The target is an EexN family lipoprotein from Enterobacterales, and the binder is an antibody Fv with a VH and a VL chain. The site poses a problem of mixed charge. It is mostly helical and rich in lysine and arginine, so acidic side chains look attractive, but target glutamates and aspartates sit among those positive charges, and a misplaced acid can meet its own kind. Between the charges lie smaller patches where an aromatic ring, a methionine or exposed backbone offers quite different chemistry. A binder has to match each patch separately.

Everything here, poses and rankings alike, comes from computation; no one has tested any of these designs for binding at the bench.

Target sequence: MKKSIYLISAVVLAISITACKEQKSEAWYKDHPTETYNTYSDCLKSGESSDNCEFSYRAAKMFARSDNPEISNKFTELFNKKDEIRKQLTN

Starting design: VH: QVQLLESGGGLVQPGRSLRLSCAASGFTLSSSEMHWVRQPPGKGLEWVSGSDADGSSTVYADSVKGRFTISRDSAKNSLHLQMNSLRVEDTALYYCAKADDKFVEDHGYDDYFGIWGQGTMVTVSS VL: AIRMTQSPSSLSASVGDRVTITCRASQSINSELNWYQQKPGKAPNLLIYAASILQSGVPSRFSGSGSGTDFTLTISSLQPEDFATYYCQQDQSPYITFGGGTKVEIK

Predicted structure:
């Protein structure tokens, strides 16, 4: 009985911990261009407005200004498609 | 209360330098994208330069690139514009502006200039 | 840089008139267009962002429409306090640009 209660409590705590989305700072996203692209792209597709979505958006703007054209072109293309991506969700 | 206050304008000769300051109150500059926008007397608005929140990314209009430098002083909570090699065409009222981003359900995040200072006048005359 | 062509450069209208101001971008800017009102001696104030979203506190007689390259600001019934200059502004590009402005004068 007590061991079963502890197992249930431990599973609930683990689920609660693993169910929480890991929050990243804007500064973290600015150091991780691949993760910034993926997170902001997912936010556009889902319509999510979380802190991670705002922070990845802000970092994506910085990457679009990058002196590295491989990075800046990638993020500029994403911003050019923003409205198209949002509209696909309504169909 | 969120406010921006520009200073450092004046009358200078062509080829000289000026340094503009923008003091922010009611918010921390390091949390916001900041810009300089100028307006020649009797004319329209012209964007000059922008800096992201931590100052790691800066952009300039072609007309000022290589002559002007945007910077932040986090200790003073202030934005600055170093203006070198000034020309008569740089004569304008210089505004400091705070960009805001807002979630729009149908668009995602979108930007605009939500807070402006009163401007500081720069006159370049021979 | 993305050029913003705003027209007309000035207009005169009577109180109660419907006023239309246009802004054209040299390339697609999706819906990344803002409208500002500037009264003499004052800093600009935001009216509309994202082409069509009215800023809080802006009277409902103001509306914006368009996407891509062609955008319109409409004042459905011009009021005396609407005497001002209006500017469009794009932020699709990191190099922000404004339209040339439209001065609205009340007859």
């Amino acid at each position: 009985m007590k061991k079963s209660i502890y197992l249930i409590s431990a599973v609930v705590l683990a689920i609660s911990i693993t169910a929480c989305k890991e929050q990243k700072s804007e500064a973290w996203y600015k150091d991780h261009p691949t993760e910034t692209y993926n997170t902001y792209s997912d936010c556009l597709k889902s319509g999510e407005s979380s802190d991670n979505c705002e922070f990845s958006y802000r970092a994506a703007k910085m990457f679009a200004r990058s002196d590295n054209p491989e990075i800046s072109n990638k993020f500029t293309e994403l911003f050019n498609k923003k409205d198209e991506i949002r509209k696909q969700l309504t169909n | 209360q969120v406010q921006l206050l520009e200073s450092g304008g004046g009358l200078v000769q062509p080829g000289r330098s000026l340094r503009l300051s923008c003091a922010a109150s009611g918010f921390t500059l390091s949390s916001s994208e900041m810009h300089w926008v100028r307006q020649p007397p009797g004319k329209g608005l012209e964007w000059v330069s922008g800096s992201d929140a931590d100052g790691s990314s800066t952009v300039y209009a072609d007309s000022v690139k290589g002559r002007f430098t945007i910077s932040r002083d986090s200790a003073k909570n202030s934005l600055h514009l170093q203006m070198n090699s000034l020309r008569v065409e740089d004569t304008a009222l210089y505004y400091c502006a705070k960009a805001d981003d807002k979630f729009v359900e149908d668009h995602g995040y979108d930007d605009y200039f939500g807070i402006w200072g009163q401007g500081t006048m720069v006159t370049v005359s021979s | 840089a993305i050029r913003m062509t705003q027209s007309p450069s000035s207009l005169s209208a009577s109180v109660g008139d419907r006023v239309t101001i246009t802004c054209r971008a040299s390339q697609s800017i999706n819906s990344e267009l803002n409208w500002y009102q500037q009264k003499p001696g004052k800093a600009p104030n935001l009216l509309i962002y994202a082409a069509s979203i009215l800023q809080s506190g802006v009277p409902s007689r103001f509306s914006g429409s368009g996407s891509g390259t062609d955008f319109t600001l409409t004042i459905s019934s011009l009021q005396p306090e609407d005497f001002a200059t209006y500017y469009c502004q794009q932020d699709q590009s990191p190099y922000i640009t404004f339209g040339g402005g439209t001065k609205v004068e009340i007859k």

Residue numbers simply count along each chain as shown, not by an antibody numbering scheme.

### Candidate 1: VH D101T/D110E

Both substitutions are in CDR-H3. In the starting design, VH Asp101 forms a salt bridge with target Arg58 but also lies against target Glu54, a like charge. VH Asp110 makes only marginal contact with target Tyr57 and Lys82. This candidate ranks better than the start and becomes the current lead. VH Thr101 now packs on target Tyr57, and VH Glu110 forms a salt bridge with target Lys82. Relief of the clash with Glu54 and the new charge pair plausibly both help, but the two changes are not separated.

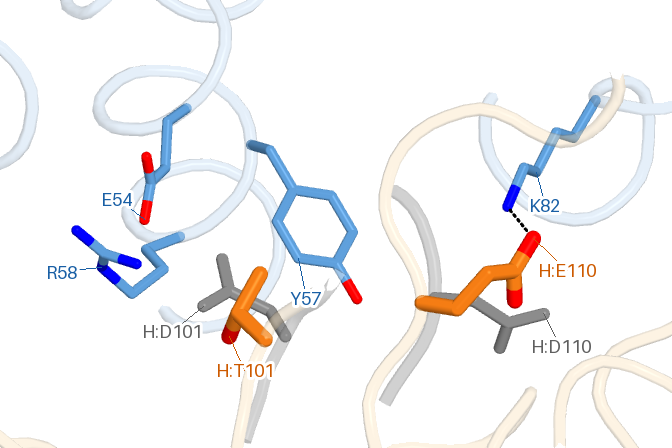
VH D101T/D110E beside target Glu54, Tyr57, Arg58 and Lys82, with the old side chains in gray, the new ones in orange and the target's residues in blue. Each close-up shows one of several predicted models, with close polar atoms joined by dashes; the discussion ignores those that don't recur across predictions.

### Candidate 2: VH V59P/F103L with VL N30A/E32S

In the current lead, VH Val59 (CDR-H2) packs on target Arg65, and VH Phe103 (CDR-H3) on target Glu48 and Ser49. In CDR-L1, VL Asn30 hydrogen-bonds to the backbone of target Phe79 and packs on Asp83, while VL Glu32 forms a salt bridge with target Lys82. The candidate ranks worse, so the lead stands. VH Pro59 keeps its contact, VH Leu103 keeps only Ser49, VL Ala30 keeps only the packing, and VL Ser32 has a hydrogen bond to Lys82 in place of the salt bridge. Lost polar and charged pairing in VL is a likely contributor, though four changes are mixed here.

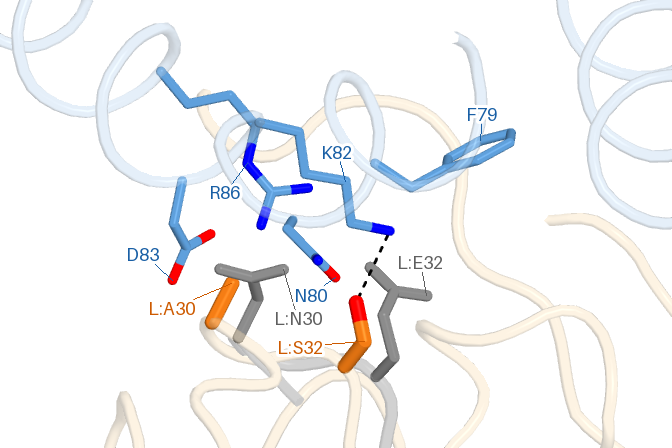
VL N30A/E32S near target Phe79, Asn80, Lys82, Asp83 and Arg86.

### Candidate 3: VH Y109N/D111H

Two CDR-H3 residues change. VH Tyr109 packs on target Cys53, Glu54 and Tyr57, its side chain hydrogen-bonds to the backbone of Ser50 and Glu54, and its own backbone hydrogen-bonds to Lys82. VH Asp111 hydrogen-bonds to target Tyr57 and forms a salt bridge with Lys61. The pair is predicted to be strongly harmful, and the lead is kept. The model does not settle on a placement, so there are no new contacts to read. Losing an aromatic ring and an acid that faces a lysine is a reasonable suspicion, no more.

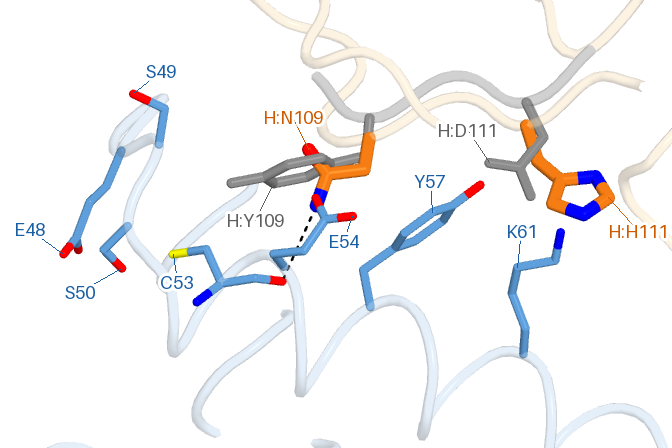
VH Y109N/D111H with target Glu48, Ser49, Ser50, Cys53, Glu54, Tyr57 and Lys61.

### Candidate 4: VH S57F/Y109M

VH Ser57 (CDR-H2) packs on target Met62 in the lead, and VH Tyr109 has the contacts just described. The candidate comes out behind in the prediction and is set aside. VH Phe57 covers both Met62 and Arg65, and VH Met109 still packs on Cys53, Glu54 and Tyr57, yet every hydrogen bond at position 109 is gone. Methionine can supply bulk but not the polar hydroxyl of tyrosine, which may be part of the cost.

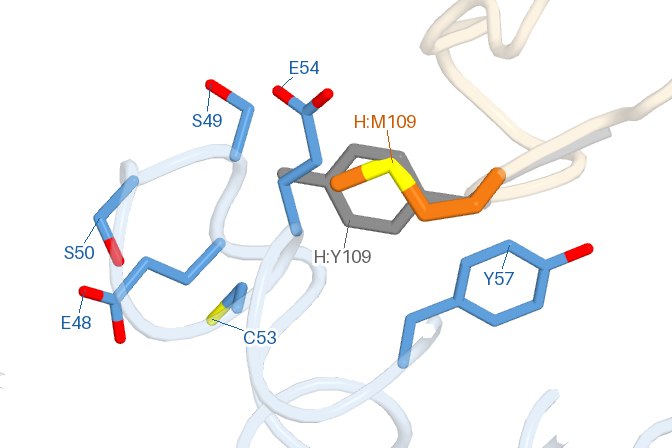
VH Y109M against target Glu48, Ser49, Ser50, Cys53, Glu54 and Tyr57.

### Candidate 5: VH E105Y/Y109A

VH Glu105, in CDR-H3, has no lasting contact with the target in the lead; VH Tyr109 is the well-connected residue from before. In silico this candidate underperforms by a wide margin, and the lead does not move. Again the prediction gives no dependable pose. Alanine removes nearly all of the tyrosine side chain, which could account for much of the loss, but E105Y came along and cannot be cleared.

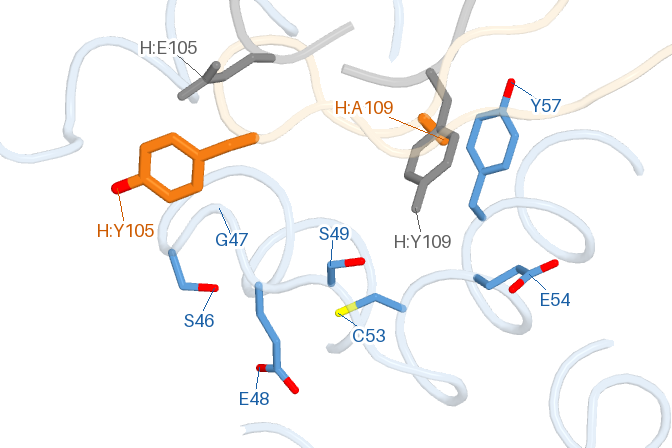
VH E105Y/Y109A near target Ser46, Gly47, Glu48, Ser49, Cys53, Glu54 and Tyr57.

### Candidate 6: VH A53N/D106L/D111S with VL P94G

VH Ala53 (CDR-H2) has no steady partner. In CDR-H3, the backbone of VH Asp106 hydrogen-bonds to target Arg86, and VH Asp111 holds Tyr57 and Lys61. VL Pro94 (CDR-L3) packs on target Ala64 and Arg65. The candidate outperforms the lead in silico and replaces it. VH Asn53 now hydrogen-bonds to target Glu26 and Lys30, VH Leu106 keeps the backbone bond, VH Ser111 keeps Tyr57 but gives up the Lys61 salt bridge, and the backbone of VL Gly94 hydrogen-bonds to Arg65. Nearby, VL Asp91 gains a salt bridge with Arg65. The new polar contacts may outweigh the lost one; which substitution matters most is unknown.

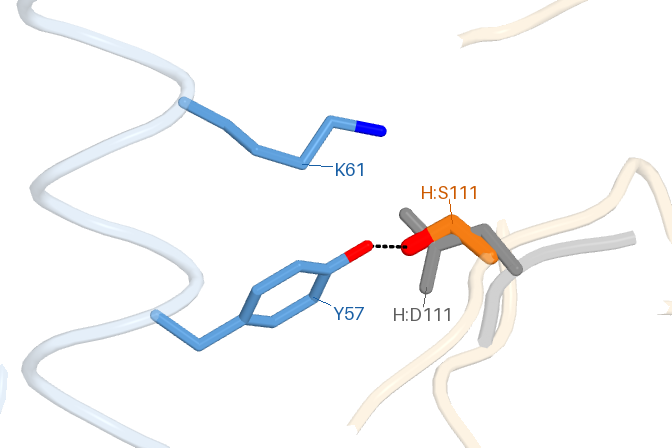
VH D111S beside target Tyr57 and Lys61.

### Candidate 7: VH A99I/L106E

Both positions are in CDR-H3. VH Ala99 does not touch the target steadily, and VH Leu106 has only its backbone hydrogen bond to target Arg86. The candidate ranks better and becomes the new lead. The contacts do not say why: VH Ile99 still has no steady partner, and VH Glu106 comes only marginally near Arg86. An effect on the loop itself is possible, but nothing here shows it.

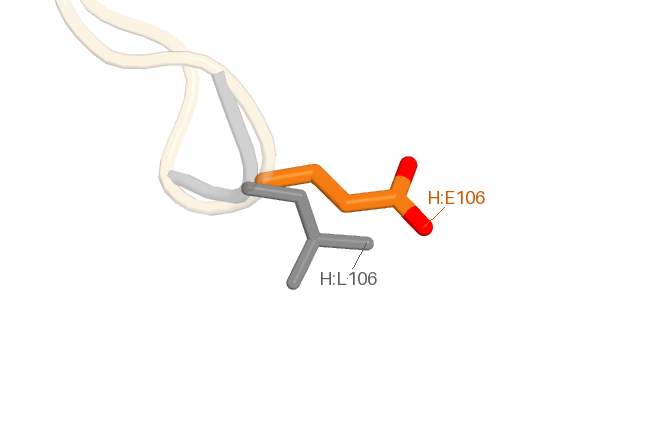
VH L106E, with no target residue close enough to be drawn.

### Candidate 8: VH S111D with VL G94K

In the new lead, VH Ser111 hydrogen-bonds to target Tyr57 and Lys61, and the backbone of VL Gly94 hydrogen-bonds to Arg65. The pair is predicted to be harmless: it ranks about level, and the lead is retained. VH Asp111 recovers the salt bridge with Lys61, and VL Lys94 packs on Arg65 and pairs with target Asp67. Meanwhile VH Val59 loses Arg65, and VL Asn30 loses Phe79 and Asp83. Gains and losses seem to offset each other.

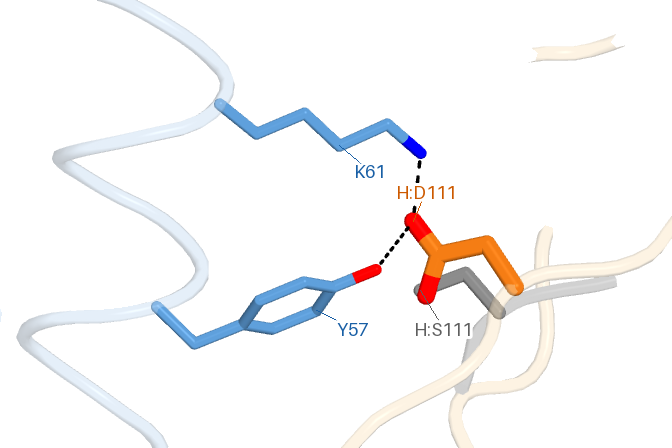
VH S111D with target Tyr57 and Lys61.

### Candidate 9: VH Y109R with VL G94D

In this lead, VH Tyr109 packs on target Ser49, Cys53, Glu54 and Tyr57, hydrogen-bonds through its side chain to the backbone of Ser50, and uses its own backbone to reach Lys82. VL Gly94 is as before. The candidate ranks far worse and is dropped. VH Arg109 still hydrogen-bonds to the backbone of Ser49 and Ser50 and packs on Ser49, Glu54 and Tyr57, but Cys53 and Lys82 are lost. VL Asp94 packs on Arg65. Arginine is not aromatic, which may matter, yet so many surviving contacts leave the size of the drop partly unexplained.

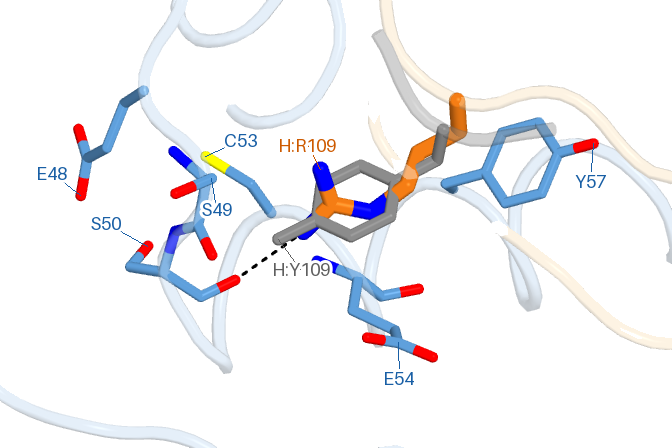
VH Y109R near target Glu48, Ser49, Ser50, Cys53, Glu54 and Tyr57.

### Candidate 10: VH Y109E with VL N30Y

VH Tyr109 again gives up its broad contact set, and VL Asn30 its hydrogen bond to the Phe79 backbone and its packing on target Asp83. The result comes out behind in the prediction, leaving the lead in place. VH Glu109 packs only on Tyr57, with the backbone bond to Lys82 intact, while VL Tyr30 packs on target Asn80. VL Glu32 also ends up close to Asp83, a like charge. Swapping an aromatic ring for an acid probably costs packing at 109.

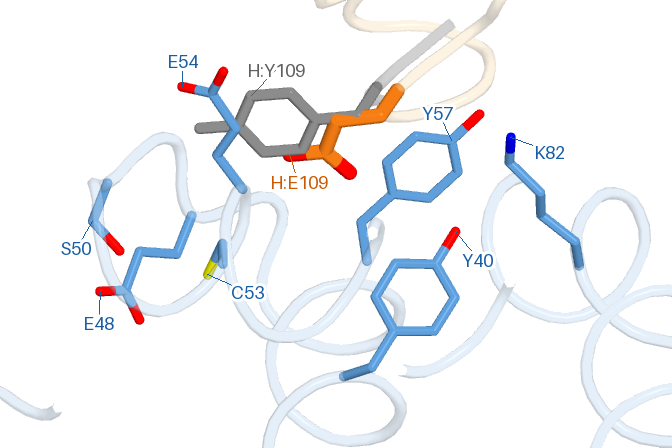
VH Y109E with target Tyr40, Glu48, Ser50, Cys53, Glu54, Tyr57 and Lys82.

### Candidate 11: VH D52E/Y109V

VH Asp52 (CDR-H2) forms a salt bridge with target Lys30 and packs on Lys30 and Met62; VH Tyr109 is unchanged from the description above. Together the substitutions are predicted to be very harmful, so they are not carried forward. VH Glu52 keeps the salt bridge but now sits near target Glu26, a like charge. VH Val109 packs only on Glu54 and Tyr57, without hydrogen bonds. Valine is smaller and cannot replace the tyrosine's polar contact, a likely part of the loss.

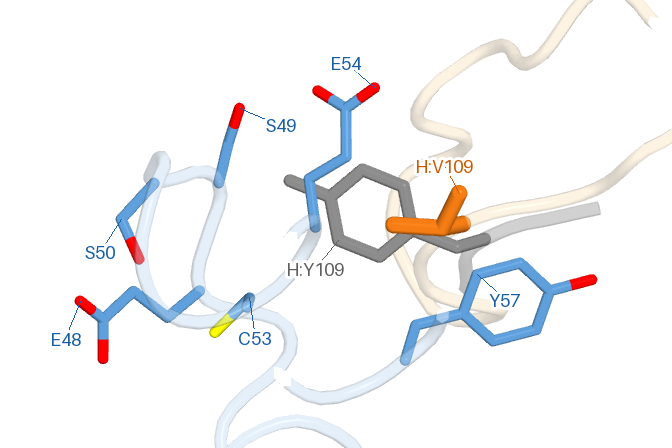
VH Y109V against target Glu48, Ser49, Ser50, Cys53, Glu54 and Tyr57.

### Candidate 12: VH Y109D with VL I96V

VL Ile96 (CDR-L3) has only slight contact with target Arg65, whereas VH Tyr109 is heavily engaged. This candidate ranks far worse, and the lead holds. VH Asp109 packs on Glu54 and Tyr57 and keeps the backbone bond to Lys82, but the Ser49, Ser50 and Cys53 contacts vanish; VL Val96 touches nothing steadily. A short acid against target Glu54 is poor charge matching, which may add to the lost packing.

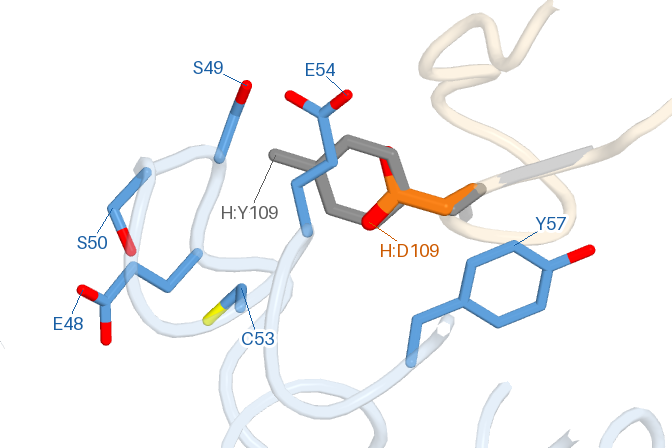
VH Y109D beside target Glu48, Ser49, Ser50, Cys53, Glu54 and Tyr57.

### Candidate 13: VH V104I/S111N with VL S31G/I96F

VH Ser111 hydrogen-bonds to target Tyr57 and Lys61. The other three positions make only glancing contact: VH Val104 with Arg86, VL Ser31 with Asp83, VL Ile96 with Arg65. The candidate ranks worse than the lead, which remains. VH Asn111 packs on Tyr57 and bonds to it through its backbone, but Lys61 is lost, and VH Glu33 (CDR-H1) loses its salt bridge with Lys61 too. VL Phe96 gains packing on Arg65. Weaker pairing with Lys61 is a plausible reason.

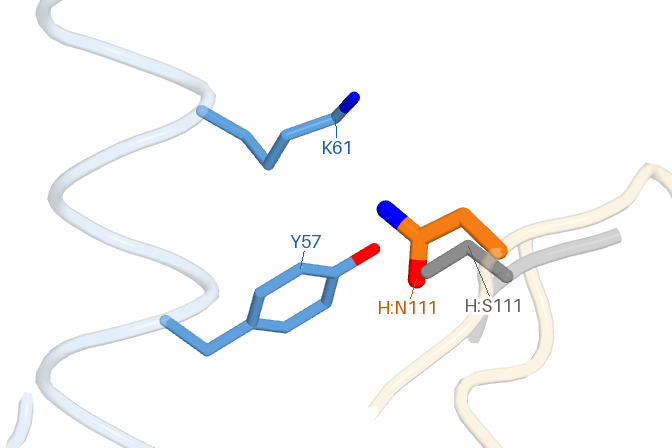
VH S111N with target Tyr57 and Lys61.

### Candidate 14: VH N53W/V59N

Both substitutions are in CDR-H2. VH Asn53 hydrogen-bonds to target Glu26 and Lys30, and VH Val59 packs on Arg65. The candidate underperforms in silico and is not adopted. VH Trp53 keeps a hydrogen bond to Glu26 and packs on Glu26 and Ala27, but loses Lys30. VH Asn59 keeps its packing and adds a hydrogen bond to the Arg65 backbone. The contacts, several of them gains, do not really explain the result.

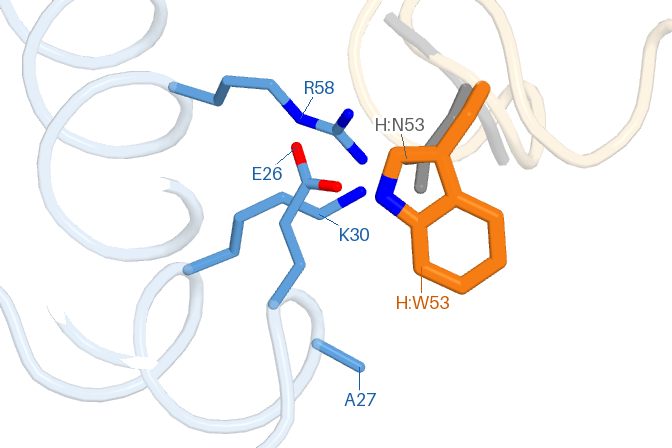
VH N53W near target Glu26, Ala27, Lys30 and Arg58.

### Candidate 15: VH T101V with VL D91K

VH Thr101 packs on target Tyr57, and VL Asp91 (CDR-L3) forms salt bridges with Lys61 and Arg65. The combination ranks far worse, and the lead is unchanged. No trustworthy placement emerges, so new contacts cannot be described. Putting a lysine where an acid had faced a lysine and an arginine reverses the charge match, a natural suspect, though T101V is not excluded.

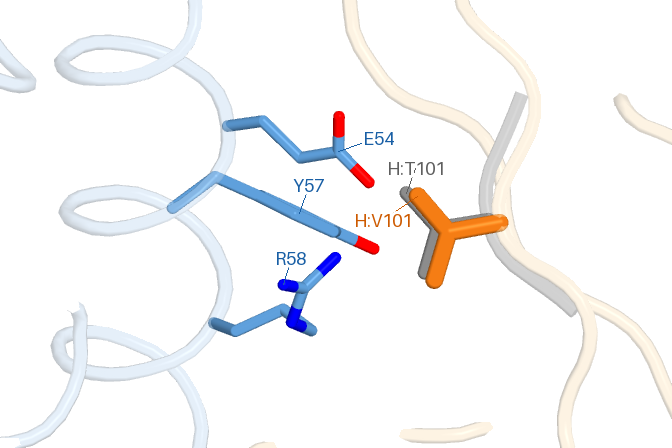
VH T101V, laid onto the earlier design's pose, with target Glu54, Tyr57 and Arg58.

### Candidate 16: VH D52L/H107Q

VH Asp52 has its salt bridge with target Lys30, and the backbone of VH His107 (CDR-H3) hydrogen-bonds to Lys82. The candidate comes out behind in the prediction, and the lead survives. VH Leu52 packs on Met62 and Arg65 and bonds to Lys30 through its backbone, but the charge pair is gone. VH Gln107 makes only faint contact with Lys82 and Arg86. VH Asn53 and Glu33 also lose partners. Leucine cannot pair with a lysine's charge, which probably contributes.

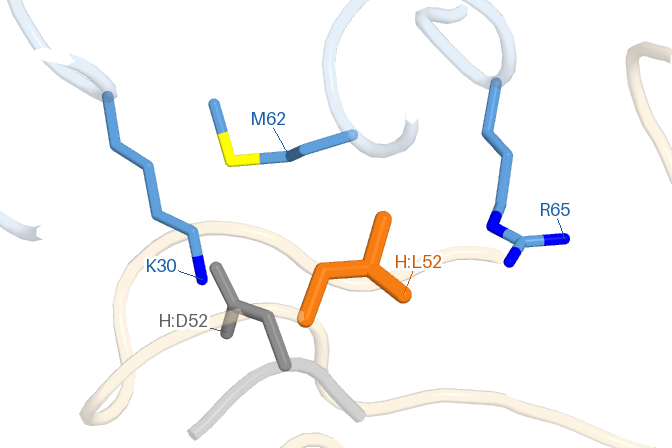
VH D52L beside target Lys30, Met62 and Arg65.

### Candidate 17: VH T101W/F103S

VH Thr101 packs on target Tyr57, and VH Phe103 on Glu48 and Ser49. This pair ranks worse and goes no further. VH Trp101 packs on Glu54 instead, VH Ser103 scarcely reaches Ser49, and VH Tyr109 loses its contacts with Ser49 and Ser50. Serine is much smaller than phenylalanine, so lost packing is a fair guess.

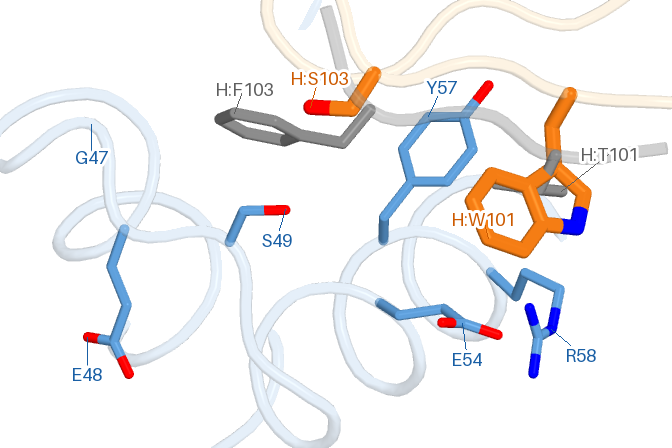
VH T101W/F103S with target Gly47, Glu48, Ser49, Glu54, Tyr57 and Arg58.

### Candidate 18: VH D52N/S57N/E106D/H107I

VH Asp52 pairs with target Lys30, VH Ser57 packs on Met62, VH Glu106 lies at the fringe of Arg86, and the backbone of VH His107 bonds to Lys82. The candidate is predicted to be harmful, so the lead stays. VH Asn52 and Asn57 both pack on Met62, but the Lys30 salt bridge is absent; VH Asp106 changes little, and the backbone of VH Ile107 bonds to Arg86 instead. Removing the charge at 52 is one likely cost among four changes.

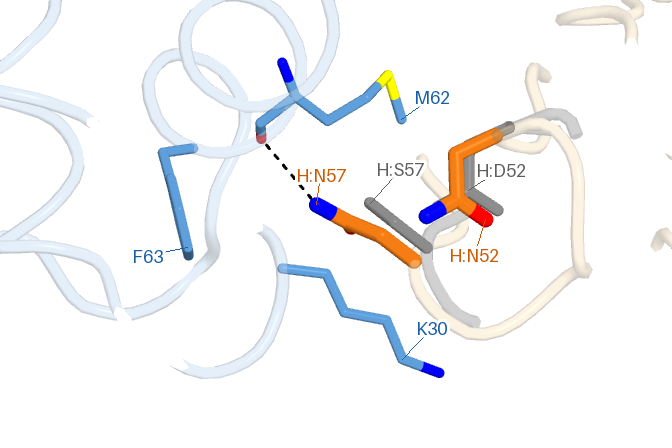
VH D52N/S57N near target Lys30, Met62 and Phe63.

### The best design

The overall best is candidate 7. Relative to the start it carries VH A53N/A99I/D101T/D106E/D110E/D111S and VL P94G, and it ranks far better in the prediction.

Final design: VH: QVQLLESGGGLVQPGRSLRLSCAASGFTLSSSEMHWVRQPPGKGLEWVSGSDNDGSSTVYADSVKGRFTISRDSAKNSLHLQMNSLRVEDTALYYCAKIDTKFVEEHGYESYFGIWGQGTMVTVSS VL: AIRMTQSPSSLSASVGDRVTITCRASQSINSELNWYQQKPGKAPNLLIYAASILQSGVPSRFSGSGSGTDFTLTISSLQPEDFATYYCQQDQSGYITFGGGTKVEIK

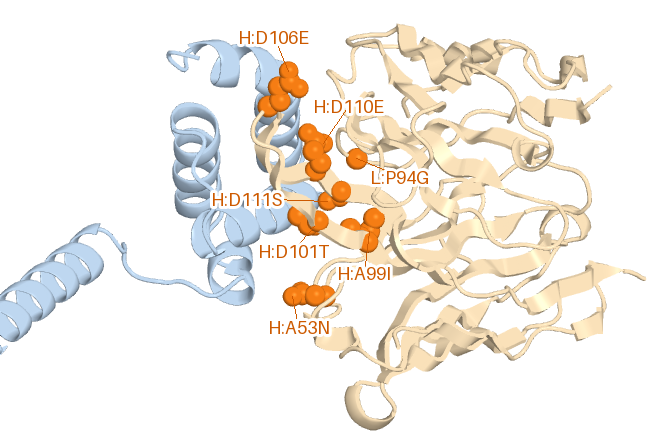
The whole final complex, target in pale blue and binder in pale orange, with the side chains that differ from the start as orange spheres.

### What this target wants from a binder

The predictions favor a tyrosine at VH 109, in contact with the target's Ser49 to Tyr57 stretch. Asn, Met, Ala, Arg, Glu, Val and Asp all rank worse there, five of them far worse. Each came with another substitution, so the evidence is consistent rather than clean. An aromatic side chain that can also hydrogen-bond seems to suit the spot.

Around it, acids are favored where they meet lysine or arginine: VH Asp52 at Lys30, VH Glu33 at Lys61 and Arg65, VH Glu110 and VL Glu32 at Lys82, and VL Asp91 at Lys61 and Arg65. At VH 52, Glu, Leu and Asn all sit in losing combinations. VH 111 accepts Ser or Asp about equally, while the candidates with His or Asn there fall behind.

Small or polar residues are favored at VH 53 (Asn), VH 101 (Thr) and VL 94 (Gly, with Lys tolerated), and an aromatic at VH 103, though none of these was isolated. What to avoid is an acid beside target Glu54 or Glu26, a positive charge facing Lys61 and Arg65, and trading VH Tyr109 for bulk or charge alone.